Q: The target is a DUF4440 domain-containing protein from Microbulbifer: MRAITLSLLLVLAAAQSRADDREELQKLLHHFIDNAASNAEAHQRFWAEDLIYTSSAGKRFGKEQIMQGMEKGADEPMTVSYAAEDVDIRLLGDTAVVAFKLVANDSDKGEKNYYFNTGTFVKRQGDWYVLAWQATQIPEEGSKPKN

The starting design is a minibinder: NSSSDTYDADEAYNRLLEILANSNNPEELREKLYDLAYEYTGSEKLAERYVEKAMRIVERIAKTGKSEEEKREKTAKALTGVLLFILLFGNASQ

Folding the sequences together gives this model.
Amino acid sequence: MRAITLSLLLVLAAAQSRADDREELQKLLHHFIDNAASNAEAHQRFWAEDLIYTSSAGKRFGKEQIMQGMEKGADEPMTVSYAAEDVDIRLLGDTAVVAFKLVANDSDKGEKNYYFNTGTFVKRQGDWYVLAWQATQIPEEGSKPKN
Amino acid sequence: NSSSDTYDADEAYNRLLEILANSNNPEELREKLYDLAYEYTGSEKLAERYVEKAMRIVERIAKTGKSEEEKREKTAKALTGVLLFILLFGNASQ
Repeated sequence: MRAITLSLLLVLAAAQSRADDREELQKLLHHFIDNAASNAEAHQRFWAEDLIYTSSAGKRFGKEQIMQGMEKGADEPMTVSYAAEDVDIRLLGDTAVVAFKLVANDSDKGEKNYYFNTGTFVKRQGDWYVLAWQATQIPEEGSKPKN
Repeated sequence: NSSSDTYDADEAYNRLLEILANSNNPEELREKLYDLAYEYTGSEKLAERYVEKAMRIVERIAKTGKSEEEKREKTAKALTGVLLFILLFGNASQ
């Protein structure tokens, strides 16, 4: 009976730790996506130092290249804002796979565009960072001929 | 040779300054911007989206009362930023 009770307490503590991590990952992702267009500090916080970024164009780069681009490309406001939707978090200890739909909203045109994104997050010294990232544009939903 | 395999924002900025200074008409400018974006993205679709957004920025900054040199510098910085976000998010959709 005592061993069963101690085992239940360990299971409940692990469940609480995963719930806390899931909440932290949600907040981290939404804060980044809300600030990504304009805030170099958001990028500095989000990417791991050993980031592997794979673009849809087959280019491979890391955090250094992202931060260089944020620093060089200053000052012009983007007309596109981003939001994250349909966030799916798969936790495995100090690793998480986070998949979500990126919504790009172009205020000049009143248009929305959608992208599927998957990131691998790692927890290091108590904080989560992105180790790998891939983004793929969802093809435009057009009319298909009905047969 | 490592600079050709990665994104280099200083290189992109300097190439954009040169393109803006040396293009004689909008069609020539569009072609050079397309070629630059295609080099960085490997994608006709992303290069077309880059040019569409880039030309709107060029036109907006051209209407300001700044000197021609200030306009080129501000435009090249903005266009460098657009290229970064196309590489990160693929989001040149307009």

Which surface of the target does it cover?

A: A patch of strands, helices and loops. The target's Phe32, Tyr53, Phe61, Ile66, Met70 and Tyr82 offer nonpolar surface, while its Lys72 and Glu76 add charge. The binder rests there mainly through its fourth helix. All structures and outcomes here are computed, with effects judged by comparing predicted interfaces, and none is measured.

Q: Does p.Tyr7Asp+p.Arg60His help or harm binding?

A: It harms predicted binding greatly. The binder's Tyr7 lies against target Gln65, and its Arg60 forms a salt bridge with target Glu76. The variant has no reliable pose, so losing the ring or the positive charge could be responsible. The starting design remains the template, the best so far.

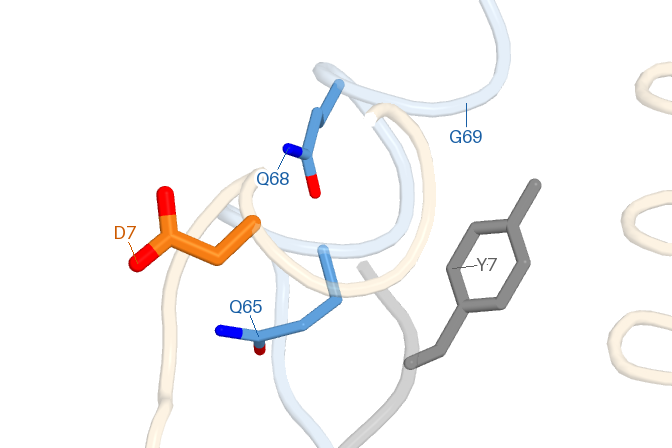
The p.Tyr7Asp mutation laid onto the earlier pose near target Gln65, Gln68 and Gly69, with the old side chain gray, the new one orange and target residues blue. Each close-up shows one of several predicted models, with close polar atoms joined by dashes; the text follows the consensus of the predictions, so the two can differ.

Q: What happens when the binder carries p.Tyr7Asn+p.Ala9Gln+p.Arg56Gln?

A: Predicted binding deteriorates sharply, again without a dependable pose. In the template, binder Ala9 nestles against target Gln68 and Lys72, and binder Arg56 sits near the like-charged target Lys109. Any relief of that repulsion is insufficient. Both steps put a small polar residue at binder position 7, which suggests, without proving, that the ring matters.

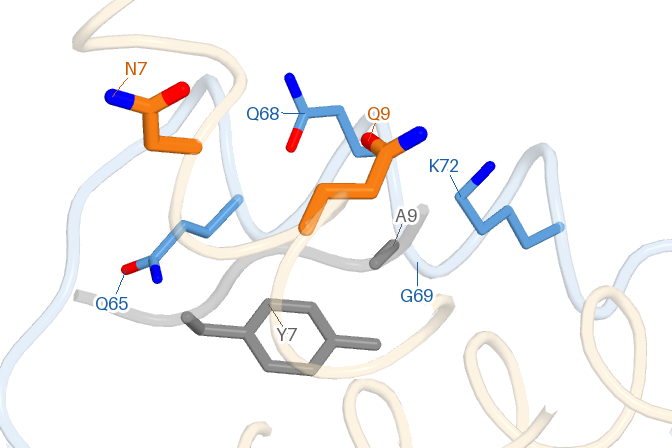
The p.Ala9Gln and p.Tyr7Asn mutations with target Gln65, Gln68, Gly69 and Lys72.

Q: What is the net effect of p.Thr80Ile+p.Gly81Thr+p.Leu88Val?

A: A net loss in predicted binding. In the binder's fourth helix, Ile80 adds contact with target Gly73, and Thr81 hydrogen-bonds to the backbone of target Ala74. But binder Val88 no longer reaches target Phe61 as leucine does, and binder Phe85 leaves target Met70. Thinner nonpolar packing may outweigh the additions.

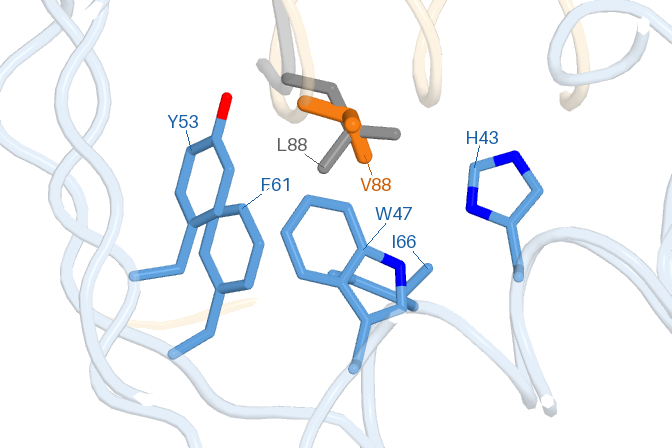
The p.Leu88Val mutation among target Trp47, Tyr53, Phe61 and Ile66.

Q: After p.Tyr7Phe+p.Gln94Glu, does the binder attach better?

A: Yes, it is predicted to attach better, and this becomes the template. Without the hydroxyl, the ring at binder loop position 7 moves from target Gln65 to Phe61, a more hydrophobic partner. In the binder's tail, Gln94 only grazes target Val80, whereas Glu94 makes a backbone hydrogen bond to target Thr79, despite nearby target Asp106 and Asp108. Either mutation could supply the gain.

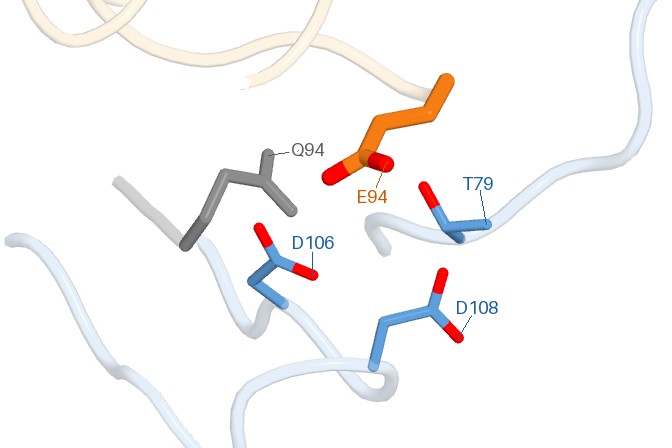
The p.Gln94Glu mutation near target Thr79, Asp106 and Asp108, with the old binder laid onto the new pose.

Q: Is the p.Lys45Arg+p.Phe85Trp variant worse than the template?

A: Yes, its predicted binding is worse. In the binder's third helix, Arg45 turns simple contact with target Gln137 into a hydrogen bond. Binder Trp85 keeps target Ala37 but trades Ala36 and Met70 for Met78 and Tyr82. The salt bridge from binder Lys53 to target Asp106 also disappears. The larger ring may disturb the fit.

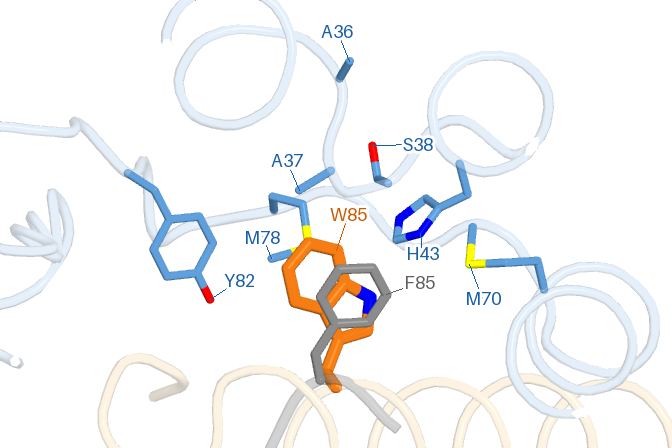
The p.Phe85Trp mutation among target Ala36, Ala37, Met70, Met78 and Tyr82.

Q: Does p.Ala9Pro+p.Asn91Leu help or harm?

A: It helps predicted binding, and both mutations enter the template. In the binder's first helix, Pro9 gives up alanine's backbone hydrogen bond to target Gln68 but fits against Gln65, Gln68 and Gly69. Binder Leu91, in the tail, keeps contact with target Val80 while losing hydrogen bonds to Tyr82 and Asn113. Binder Leu84 also gains target Ile66. Better packing seems to repay the lost bonds, though neither mutation is tested alone.

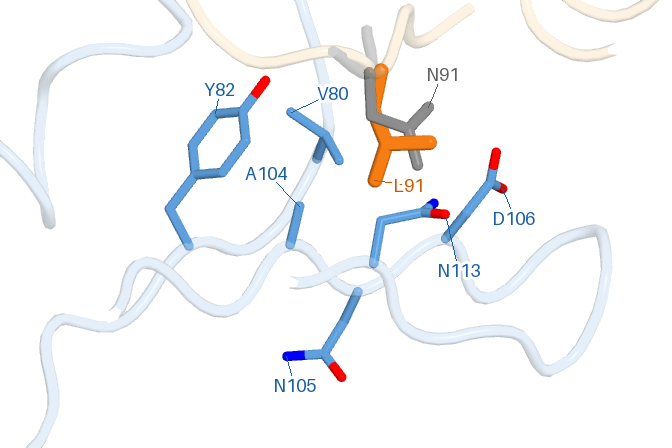
The p.Asn91Leu mutation near target Val80, Tyr82 and Asn113.

Q: What happens to binding with p.Phe7Val+p.Arg49Met?

A: It is expected to deteriorate badly. Binder Val7 touches target Lys59 instead of Phe61. Binder Met49, in the third helix, loses arginine's salt bridge to target Asp106 and finds no lasting partner. The result fits a preference for a ring at position 7, but the lost charge may contribute.

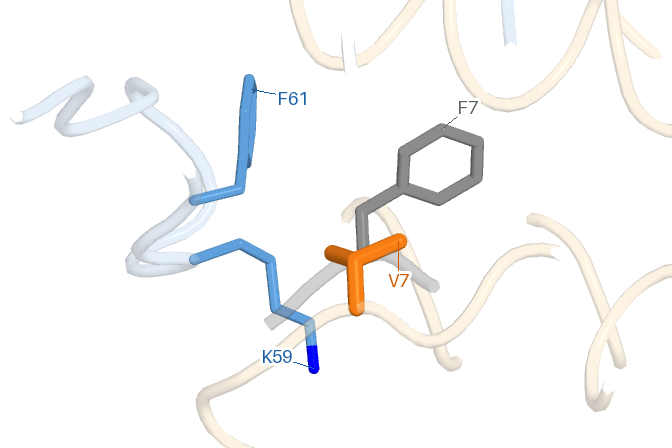
The p.Phe7Val mutation beside target Lys59 and Phe61.

Q: What is the net effect of p.Leu84Phe+p.Phe85Pro?

A: A large predicted loss. Binder Phe84 meets the same target residues as leucine: Ile66, Gly69 and Met70. Binder Pro85 retains only target Met78, abandoning Ala36, Ala37 and Met70. Proline also lacks the backbone hydrogen needed within a helix, so it may distort the binder's main contact surface.

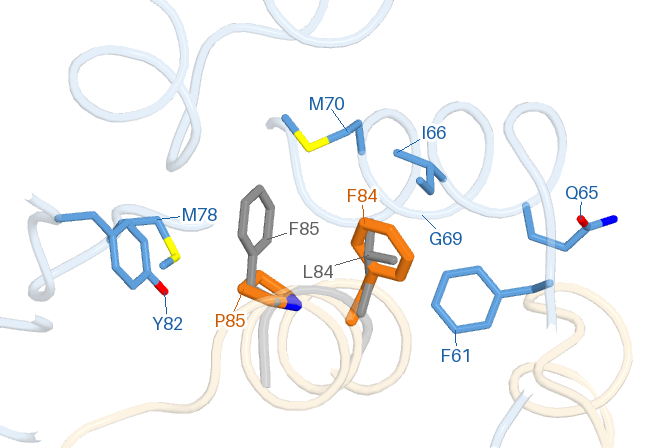
The p.Leu84Phe and p.Phe85Pro mutations near target Ile66, Gly69, Met70 and Met78.

Q: Does the binder attach better after p.Arg49Tyr+p.Ala92Gly?

A: No, it is predicted to attach about as before, and the template stays. Binder Tyr49 replaces the salt bridge to target Asp106 with a hydrogen bond and packing. Binder Ala92 hardly meets the target, while Gly92 makes a backbone hydrogen bond to target Tyr115. A charge at position 49 thus seems dispensable when other contacts compensate.

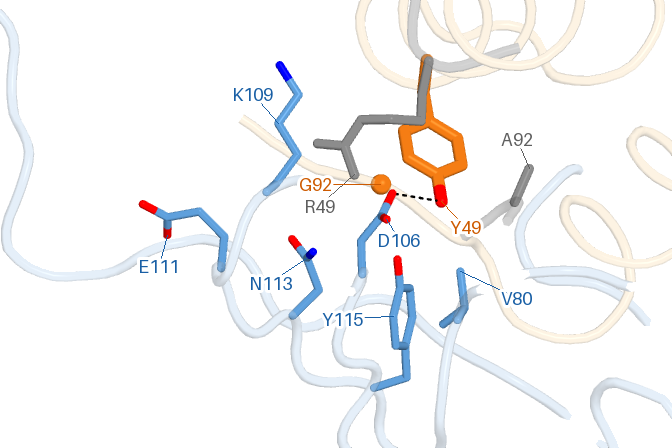
The p.Arg49Tyr and p.Ala92Gly mutations near target Asp106, Lys109 and Tyr115.

Q: Is p.Arg56Lys+p.Leu84Ile worse than the template?

A: Yes, it is worse in the prediction. Binder Lys56 preserves the salt bridge to target Asp108. Binder Ile84 gains target Phe61 but loses Met70, and neighboring Phe85 slips off target Ala36 and Met70. Isoleucine branches closer to the backbone than leucine, which may unsettle this packing.

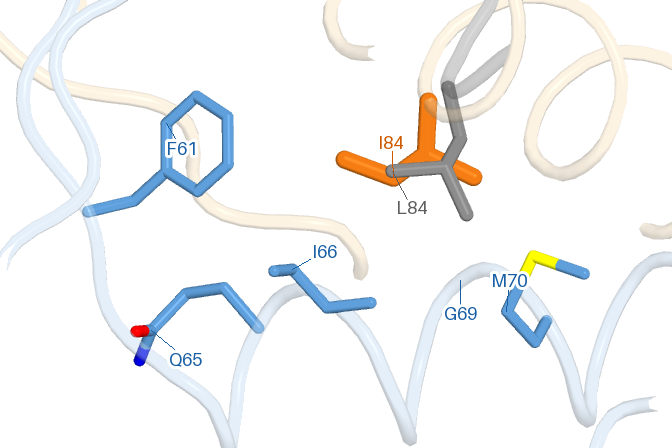
The p.Leu84Ile mutation among target Phe61, Ile66, Gly69 and Met70.

Q: Does p.Lys77Leu+p.Leu84Tyr help or harm?

A: It does considerable harm to predicted binding. Binder Leu77 still rests on target Lys72, and binder Tyr84 still meets target Ile66, Gly69 and Met70. Binder Phe85 loses target Ala36, but the contacts hardly explain so large a drop. Both aromatic replacements at position 84 occur in much poorer variants, hinting at limited room.

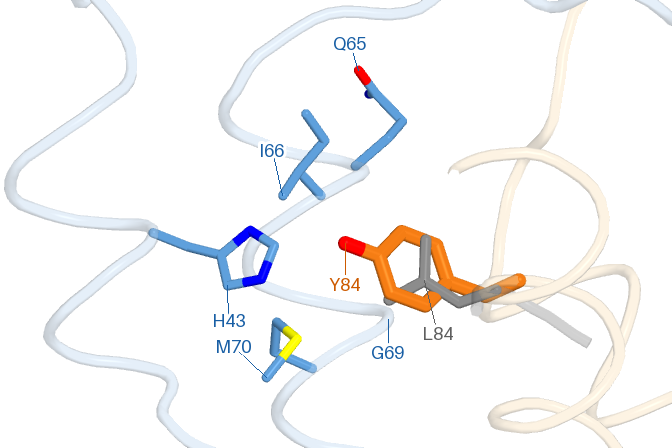
The p.Leu84Tyr mutation beside target Ile66, Gly69 and Met70.

Q: What happens with p.Lys74Arg+p.Leu88Met+p.Ala92Pro?

A: Binding probably improves, and the template takes all three mutations. Binder Met88 keeps leucine's contacts with target Tyr53, Phe61 and Ile66, and its longer, flexible side chain also reaches Trp47. Binder Pro92 settles on target Val80 and Ala104, where alanine contributes little. Binder Arg74 loses lysine's salt bridge to target Asp75. Added nonpolar contact is the likely benefit, though the mutations cannot be separated.

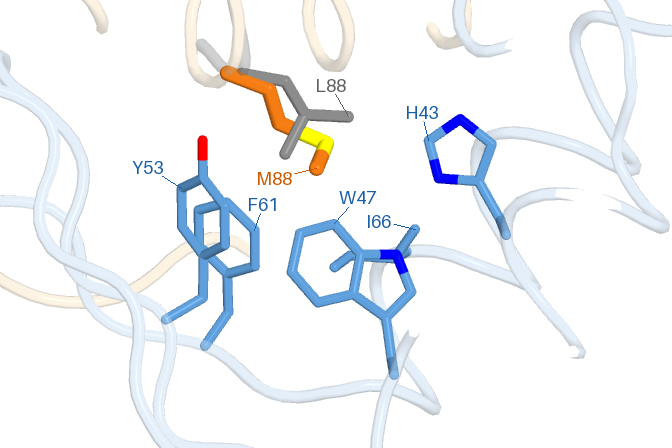
The p.Leu88Met mutation among target Trp47, Tyr53, Phe61 and Ile66.

Q: What is the net effect of p.Lys66Leu+p.Ser93Gly+p.Glu94Gln?

A: No net effect is predicted, so none is kept. Binder loop position 66 has no persistent target contact with either side chain. Binder positions 93 and 94 only brush the target around Lys109, before and after, so they probably have little to lose.

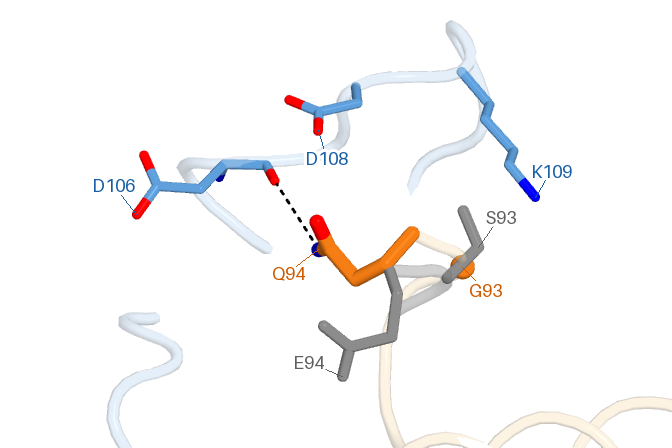
The p.Glu94Gln and p.Ser93Gly mutations near target Asp106, Asp108 and Lys109.

Q: After p.Tyr13Glu+p.Glu94Gln, does the binder attach better?

A: No, modelled binding is about as before. In the binder's first helix, Glu13 swaps tyrosine's packing against target Lys72 for a salt bridge, but binder Lys77 now lies close to that same positive charge. These effects may cancel. Binder Gln94 loses only a glancing contact with target Lys109.

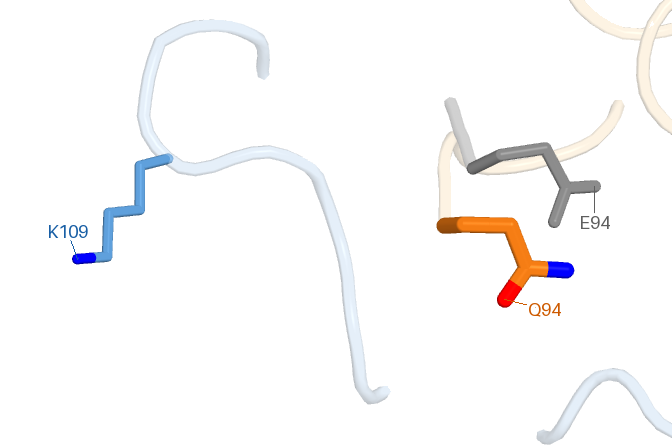
The p.Glu94Gln mutation near target Lys109.

Q: Is p.Tyr13Glu+p.Ser93Gly worse than the template?

A: No, it is predicted to be equivalent, and the template stands. Binder Glu13 again pairs with target Lys72, with binder Lys77 nearby. Binder Gly93 drops serine's faint contacts with target Asp106 and Lys109. Target Lys72 appears to accept either a ring or an opposite charge.

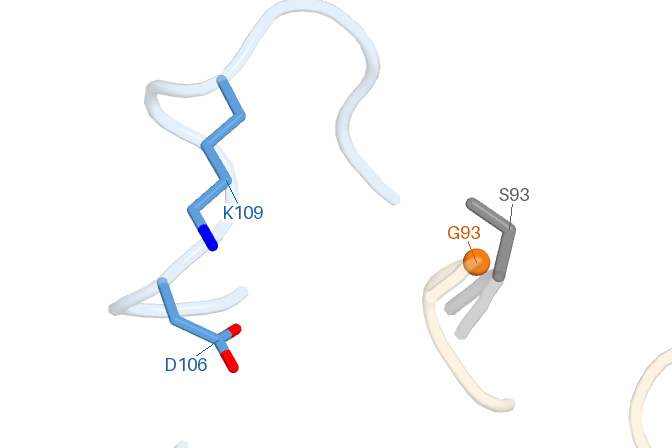
The p.Ser93Gly mutation near target Asp106 and Lys109.

Q: Which design is best overall?

A: The one carrying p.Tyr7Phe+p.Ala9Pro+p.Lys74Arg+p.Leu88Met+p.Asn91Leu+p.Ala92Pro+p.Gln94Glu. It is predicted to bind far better than the starting design, with a confidently modelled interface.

Its sequence is: NSSSDTFDPDEAYNRLLEILANSNNPEELREKLYDLAYEYTGSEKLAERYVEKAMRIVERIAKTGKSEEEKRERTAKALTGVLLFILMFGLPSE

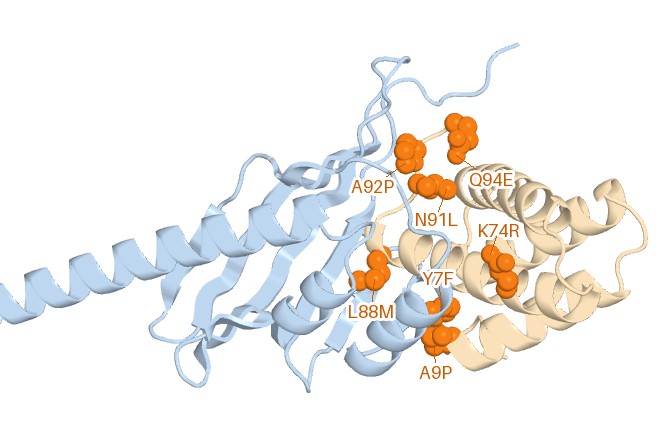
The final complex, with the target pale blue, the binder pale orange and side chains that differ from the start as orange spheres.

Q: What does this target want from a binder?

A: The predictions favor a closely fitted nonpolar core on the binder's fourth helix: Leu84 against target Phe61, Ile66, Gly69 and Met70; Phe85 against target Ala37 and Met78; and Met88 reaching target Trp47 and Tyr53. The binder's Phe89, never varied, covers target Phe32, Tyr82 and Leu102.

On the flanks, they favor the binder's Phe7 on target Phe61, Pro9 against the target helix around Gln68, and Pro92 on target Val80 and Ala104. Salt bridges line the edge, joining binder Asp10 to target Lys72, binder Arg60 to target Glu76, and binder Lys45 and Arg49 to target Glu140. Binder positions 13, 66, 93 and 94 tolerate the alternatives tried in the best design.

Because mutations come in groups, the cautions are inferences. The predictions disfavor small nonaromatic residues at binder position 7, aromatic rings or isoleucine at 84, tryptophan or proline at 85, and a short side chain such as valine at 88.